A lone tyrosine sits among the leucines and lysines of the binding site on this target, a DtxR family transcriptional regulator from Tissierellia. All structures and binding effects described here came from computation, and none was measured.

Target sequence: MSKSESQEMYLKTILLLRLGNQTSRSVDVANELGYSKASVSRAVSLLKGEKLIEVVEGGEIVFTNKGKEKALSVLERYKVLVKILKKLGLDDEEADEEACKLEHVIGDELYAKLKEFSEREDG

Starting minibinder: PLRGLELYRLVRRADPLNVDELAREFGRFNQRAARTGIPVPRVERLSALGERFFNGELSDAEKEAFFDLFRELAEEVDQ

A model of the two together, with the target as the first chain:
């Protein structure tokens, strides 16, 4: 998994934790992803260094504007892919698993076409 | 798994013995809603009102706004 793909997964995870009114500390991210504390700590430091997140008093992770925009973009890709995959016949679990794999690797041009396709769907 | 409208009804009744569990289930509902076709800003608004609701910070008018939005999104998720 590339560095960009790894960052996207962390950002989406943090966004979902915050939307769920759950704490979004490094340990919460580690539990959610099934990763070691050391791996998550390093990833959080890198995201902070790139000004995508901040760590505030108490260890809570919050988004910068840049980080939130990126997290929302990844979540939007996921949602478009799930919609298409379910129309192709995948059940909820299959669509989730495949969308999570695809959301990080498809290029911007392909995504734009997939989004248009999802919006003009017959039926 | 609870349907969105079932959870809505439980939260509206607000049983003190189950508040923490209801808050956790509400959070899981938000995560489900964010993964559907519901625009994320609507989920963010529900999440923010919900956080204040479970902390006892909403006025009566704000509670009704929270319950109205929650019911709307619950209906959409259950579809």
């Amino acid at each position: 998994m590339s560095k960009s793909e790894s960052q996207e997964m962390y950002l989406k995870t943090i966004l979902l934790l915050r939307l769920g009114n759950q704490t979004s500390r490094s340990v919460d991210v580690a539990n959610e992803l099934g990763y070691s504390k050391a791996s998550v700590s390093r990833a959080v430091s890198l995201l902070k260094g790139e000004k995508l997140i901040e760590v505030v008093e108490g260890g809570e992770i919050v988004f910068t504007n840049k980080g939130k925009e990126k997290a929302l973009s990844v979540l939007e890709r996921y949602k478009v892919l799930v919609k298409i995959l379910k129309k192709l016949g995948l059940d909820d679990e299959e669509a989730d698993e495949e969308a999570c794999k695809l959301e990080h690797v498809i290029g911007d041009e392909l995504y734009a076409k997939l989004k248009e396709f999802s919006e003009r769907e017959d039926g | 798994p609870l349907r969105g409208l079932e959870l809505y009804r439980l939260v509206r009744r607000a049983d003190p013995l189950n508040v923490d569990e209801l808050a956790r289930e509400f959070g899981r509902f938000n995560q489900r809603a964010a993964r559907t076709g519901i625009p994320v800003p609507r989920v963010e608004r529900l999440s923010a009102l919900g956080e204040r609701f479970f902390n006892g910070e909403l006025s009566d008018a704000e509670k009704e706004a929270f319950f109205d939005l929650f019911r709307e999104l619950a209906e959409e998720v259950d579809q």

In the starting model, binder helix 2 ran past target L16, L19, G20 and Y78, the following loop met target K79, and helix 3 reached target K68, L72, L75 and N21. Every mutation was made in the binder, and each mutant was built on and compared with the template, the best design up to that point.

## I38L+V40Q

The backbone of loop residue I38 hydrogen-bonded to target K79, and V40 in helix 3 rested against target L72 and L75. The prediction for I38L+V40Q was a steep drop in binding. No reliable complex emerged. Glutamine may have suited the leucine patch poorly, but the two mutations were not separated.

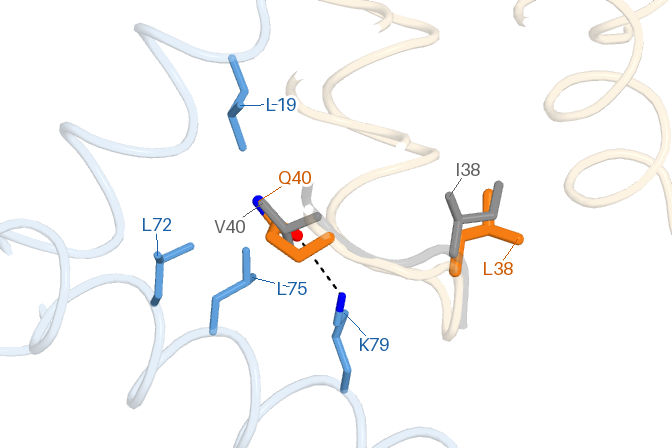
I38L+V40Q near target L19, L72, L75 and K79, with old side chains gray, new ones orange and target residues blue. In every panel, a dashed line is a polar contact in that particular model; only those that persist from model to model count as bonds in the text.

## N30V

N30 in helix 2 hydrogen-bonded to the backbone of target L19. N30V appeared to enhance predicted affinity, and the mutant became the template. Valine lay against target L19 and G20, suggesting that a compact nonpolar group served better here than the hydrogen bond. Binder R28 also gained a salt bridge to target E32.

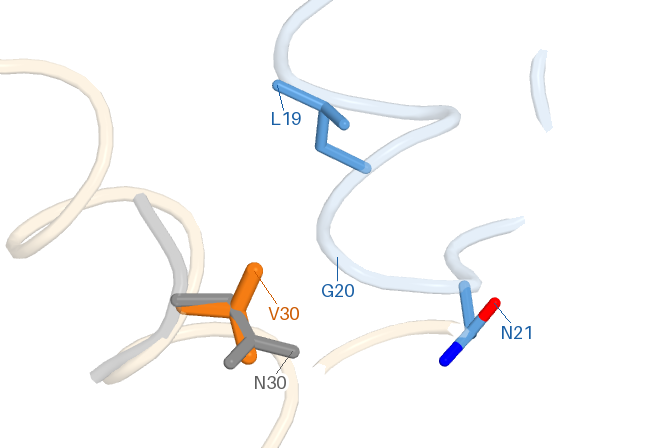
N30V beside target L19, G20 and N21.

## I38V+E44K

I38 bonded to target K79 through its backbone, and E44 in helix 3 formed a salt bridge with target K68. With I38V+E44K, modelled binding deteriorated sharply, and the binder could not be placed with confidence. Lysine facing lysine was a plausible source of repulsion, although I38V may have contributed.

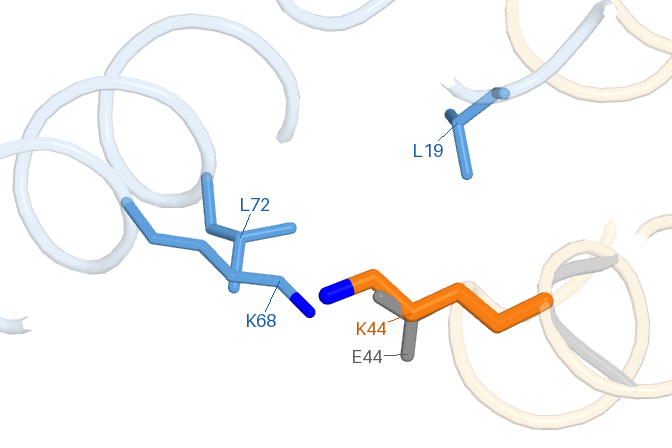
E44K overlaid on the template's pose, near target L19, K68 and L72.

## G37N+E44L

Loop residue G37 only grazed target K79, while E44 paired with target K68. In a word, G37N+E44L was predicted to be worse. Asparagine reached target K83 and leucine met target L72, but these contacts apparently did not make up for the lost salt bridge.

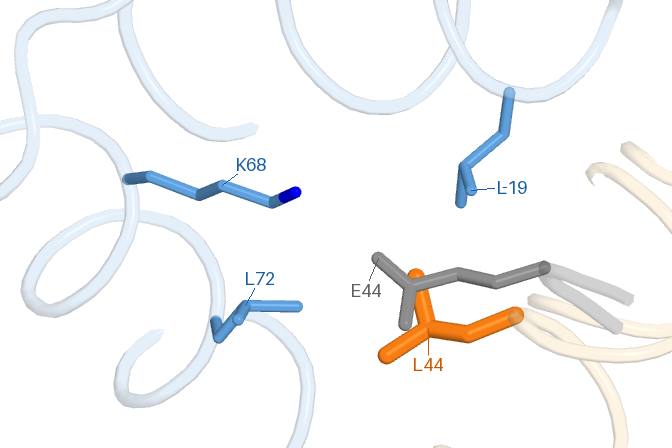
E44L among target L19, K68 and L72.

## S47R

S47 in helix 3 hydrogen-bonded to target N21 and the backbone of target L19. S47R was classed as strongly affinity-reducing in the prediction. It yielded no dependable binding geometry, probably because arginine was too long for bonds made at such close range.

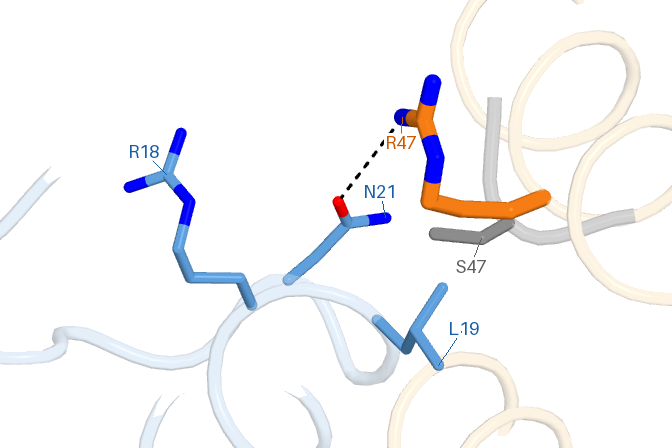
S47R near target R18, L19 and N21.

## E51Y

E51 in helix 3 leaned on target N21. The computed call for E51Y was that binding rose, and the mutation was carried forward. Tyrosine touched the same residue, so the contacts did not explain the gain; a broader surface or the removal of a negative charge may have helped.

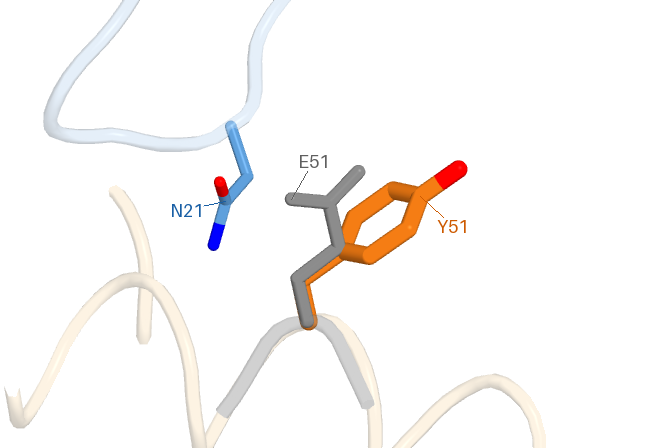
E51Y beside target N21.

## A34L

A34 in helix 2 lightly brushed target L16, L19, L75 and K79. A34L appeared to diminish predicted affinity greatly. Leucine engaged all three target leucines and its backbone bonded to target K79, yet binder S47 lost a hydrogen bond to target N21. The added bulk may have shifted the binder.

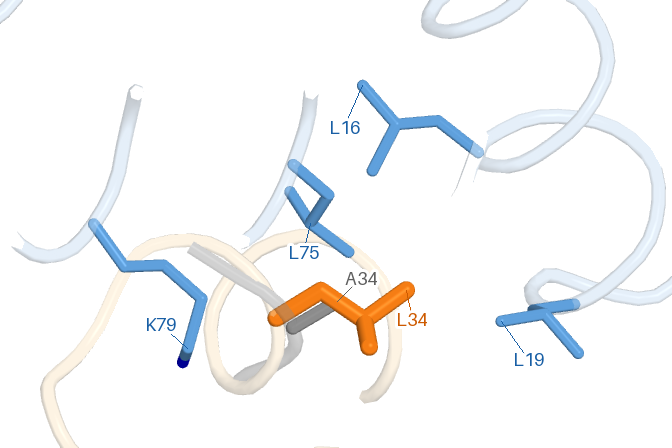
A34L among target L16, L19, L75 and K79.

## R35Y+V40E

R35 in helix 2 lay against target Y78, and V40 against target L72. Computed binding of R35Y+V40E fell far below that of the template. Tyrosine spread across target L16, L75 and Y78, while glutamate met target L75. A charge on this nonpolar patch was a likely cost, though neither mutation was tested alone.

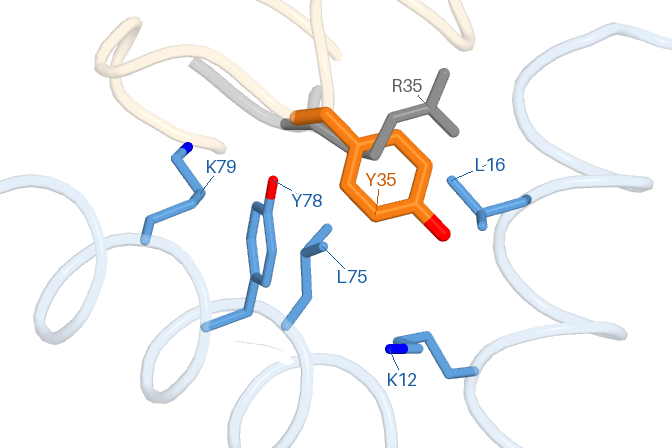
R35Y near target K12, L16, L75, Y78 and K79.

## G27T+V30L

In helix 2, G27 skimmed target G20 and Q22, and V30 contacted target L19. The prediction for G27T+V30L was, in short, much worse. No trustworthy complex formed in the model. Both mutations added volume where the chains ran close, so crowding was a reasonable explanation.

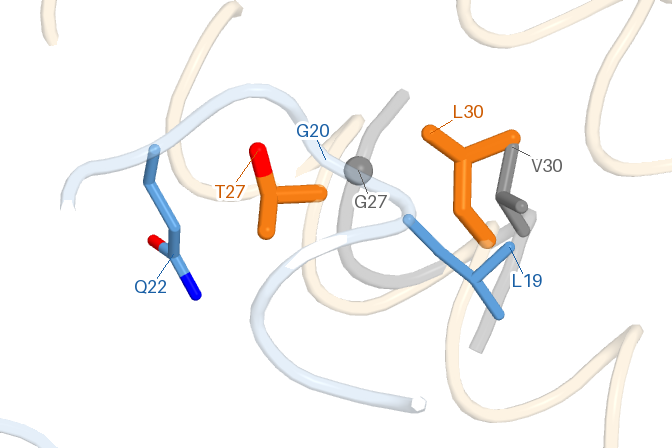
G27T+V30L near target L19, G20 and Q22.

## R35M+T36S

R35 contacted target Y78, and loop residue T36 made marginal contact with target K79. R35M+T36S was classed as affinity-enhancing by prediction and became the template. Methionine touched both target L16 and Y78, while serine behaved much like threonine. A flexible, uncharged chain probably suited this hydrophobic surface, but the credit belonged to the pair.

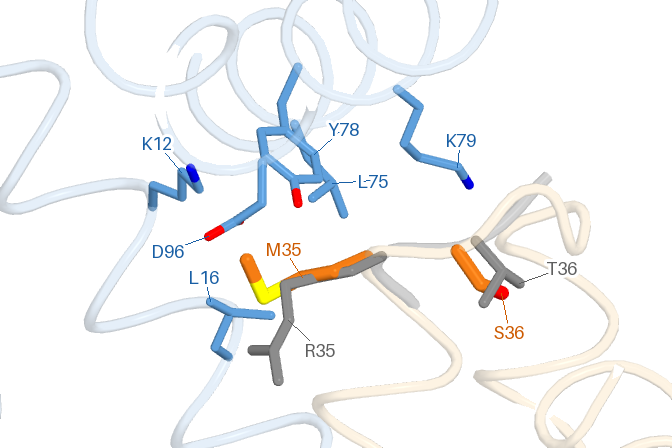
R35M+T36S near target L16, L75, Y78, K79 and D96.

## A34I

A34 still sat just within reach of target L16, L19, L75 and K79. The call for A34I was a large fall in predicted binding. Isoleucine contacted the three leucines, but binder Q31 lost its packing against target L16. As with leucine, the larger side chain seemed to disturb neighbouring contacts.

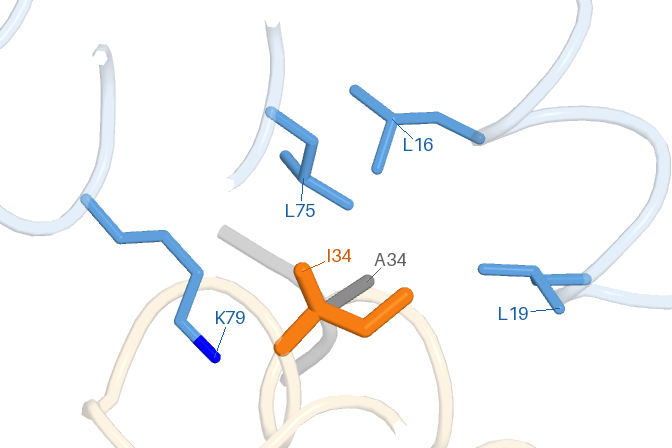
A34I among target L16, L19, L75 and K79.

## P39T+S47D

Loop residue P39 grazed target K79, and S47 bonded to target L19 and N21. P39T+S47D appeared to weaken modelled affinity severely. Threonine made no lasting contact. Aspartate touched target L19 and bonded to the backbone of target G20, but lacked serine's bonds to target N21, a possible cause that this pair could not isolate.

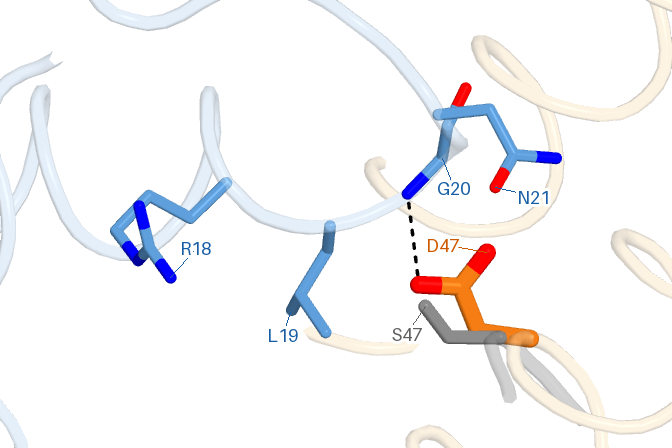
S47D near target R18, L19, G20 and N21.

## A34R

A34 lightly touched target K79 and the leucine cluster. With A34R, predicted binding deteriorated greatly relative to the template, and the model gave no credible placement. Arginine presumably brought both excess bulk and a charge into a tight, nonpolar space.

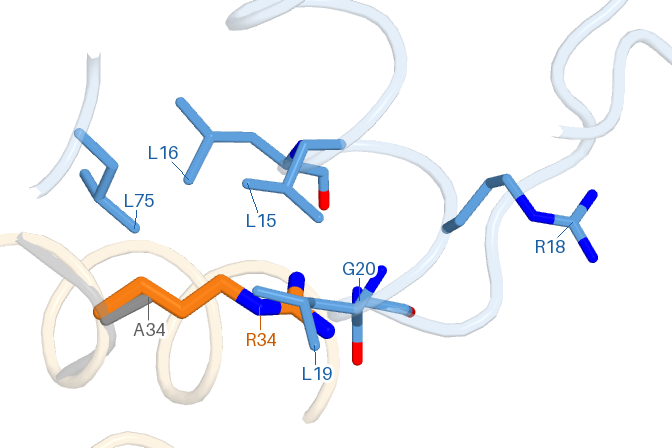
A34R overlaid on the template's pose, near target L16, L19, G20 and L75.

## Q31Y+A34F

Q31 in helix 2 lay against target L16 and hydrogen-bonded to its backbone, while A34 brushed the leucine cluster. Q31Y+A34F was summed up by the prediction as far worse, with no reliable complex. Phenylalanine probably overfilled position 34, as other substitutions there suggested, leaving the effect of Q31Y unknown.

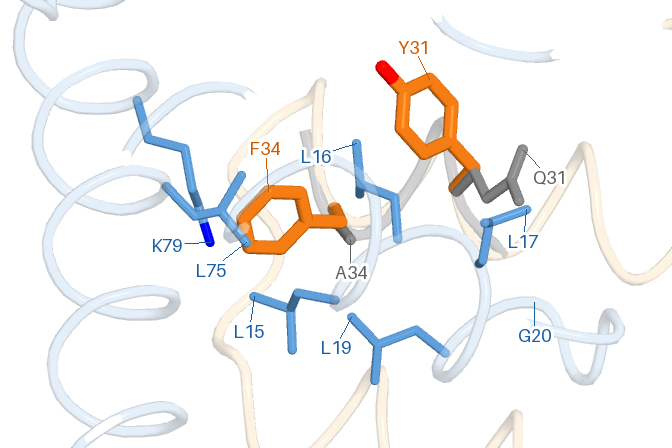
Q31Y+A34F overlaid on the template's pose, near target L16, L19, G20 and L75.

## R24S

R24 in helix 2 made only glancing contact with target Q22. R24S was classed as roughly neutral for predicted affinity and was not retained. Serine touched target Q22 just as lightly, suggesting a peripheral position.

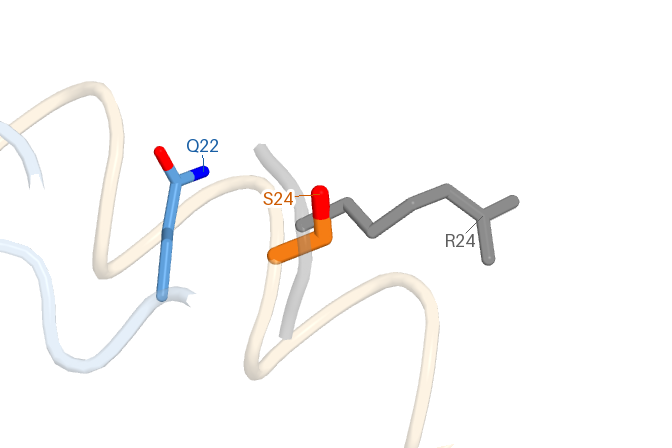
R24S near target Q22.

## S47Q

S47 held its hydrogen bonds to target N21 and the L19 backbone. The computed call for S47Q was that binding went down sharply. Glutamine still bonded to target N21 but not to L19, and binder Y51 lost contact with target N21. Polarity alone was apparently insufficient without serine's short reach.

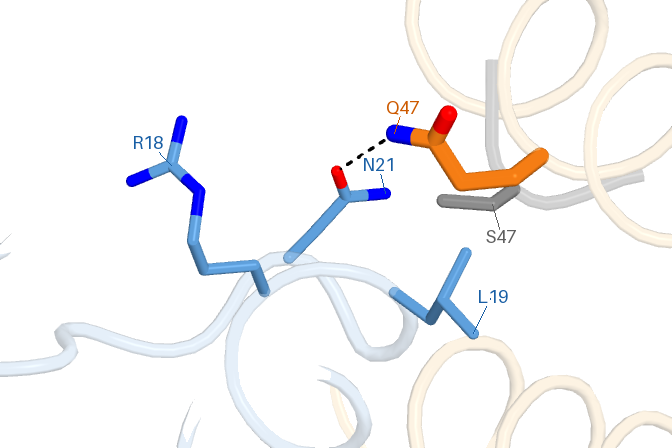
S47Q near target R18, L19 and N21.

## G27M

G27 faintly contacted target G20 and Q22. G27M appeared to reduce predicted affinity substantially. Methionine pressed against both residues, so the new contacts did not account for the loss. Glycine may have permitted a close approach that a side chain obstructed.

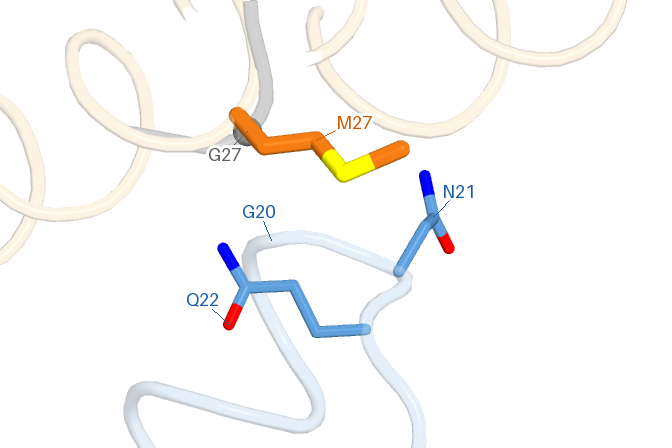
G27M beside target G20, N21 and Q22.

## G37D+P39A

G37 and P39 each grazed target K79. With G37D+P39A, modelled binding improved over the template, and both mutations were kept. Aspartate formed a salt bridge with target K83, while alanine had no persistent contact. The charge pair was the likelier contributor, although removing proline could also have altered the loop.

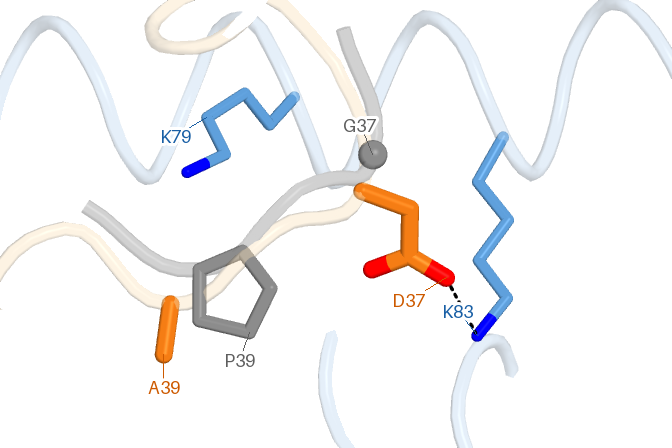
G37D+P39A near target K79 and K83.

## Y51R

Y51 rested against target N21. In a word, Y51R was predicted to be neutral, and tyrosine stayed in the template. Arginine kept the same contact, suggesting that an aromatic ring was not essential and that either large, non-acidic side chain could serve.

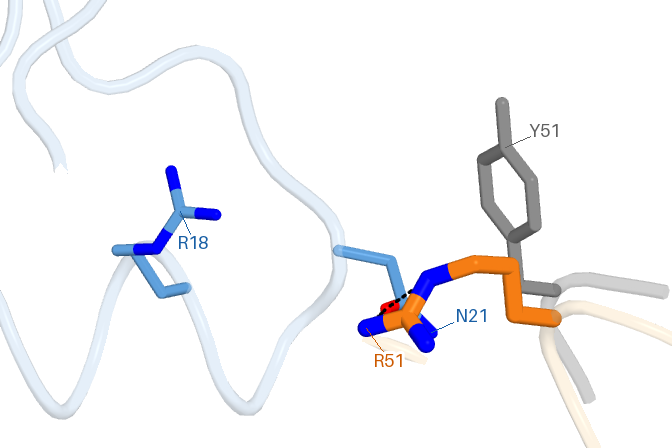
Y51R near target R18 and N21.

## Final design and site preferences

The best design combined N30V+R35M+T36S+G37D+P39A+E51Y. Its predicted binding was far better than that of the starting design, and its interface was modelled with confidence.

Final sequence: PLRGLELYRLVRRADPLNVDELAREFGRFVQRAAMSDIAVPRVERLSALGYRFFNGELSDAEKEAFFDLFRELAEEVDQ

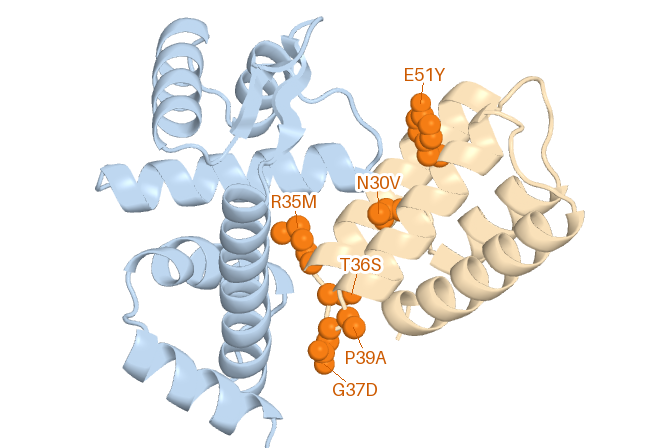
The final complex, with the target pale blue, the binder pale orange and side chains that differ from the start shown as orange spheres.

The predictions favored modest nonpolar groups on binder helix 2: valine at 30 against target L19 and, as part of a paired change, methionine at 35 against target L16 and Y78. Binder Q31 retained its bond to the target L16 backbone. Small residues were preferred at binder positions 27 and 34, where every enlargement tried lowered predicted binding, even when it added contacts.

Polar interactions surrounded this centre. Binder backbone at 34, 36 and 38 bonded to target K79, and the favored designs placed acids at 37 and 44, opposite target K83 and K68. Binder position 47 was best served by serine, bonding to target L19 and N21, while 51 accepted tyrosine or arginine. The predictions argued against bulk at 27, 34 and 47 and, less certainly because only double mutants tested them, against replacing binder I38, making V40 polar or removing the charge of E44.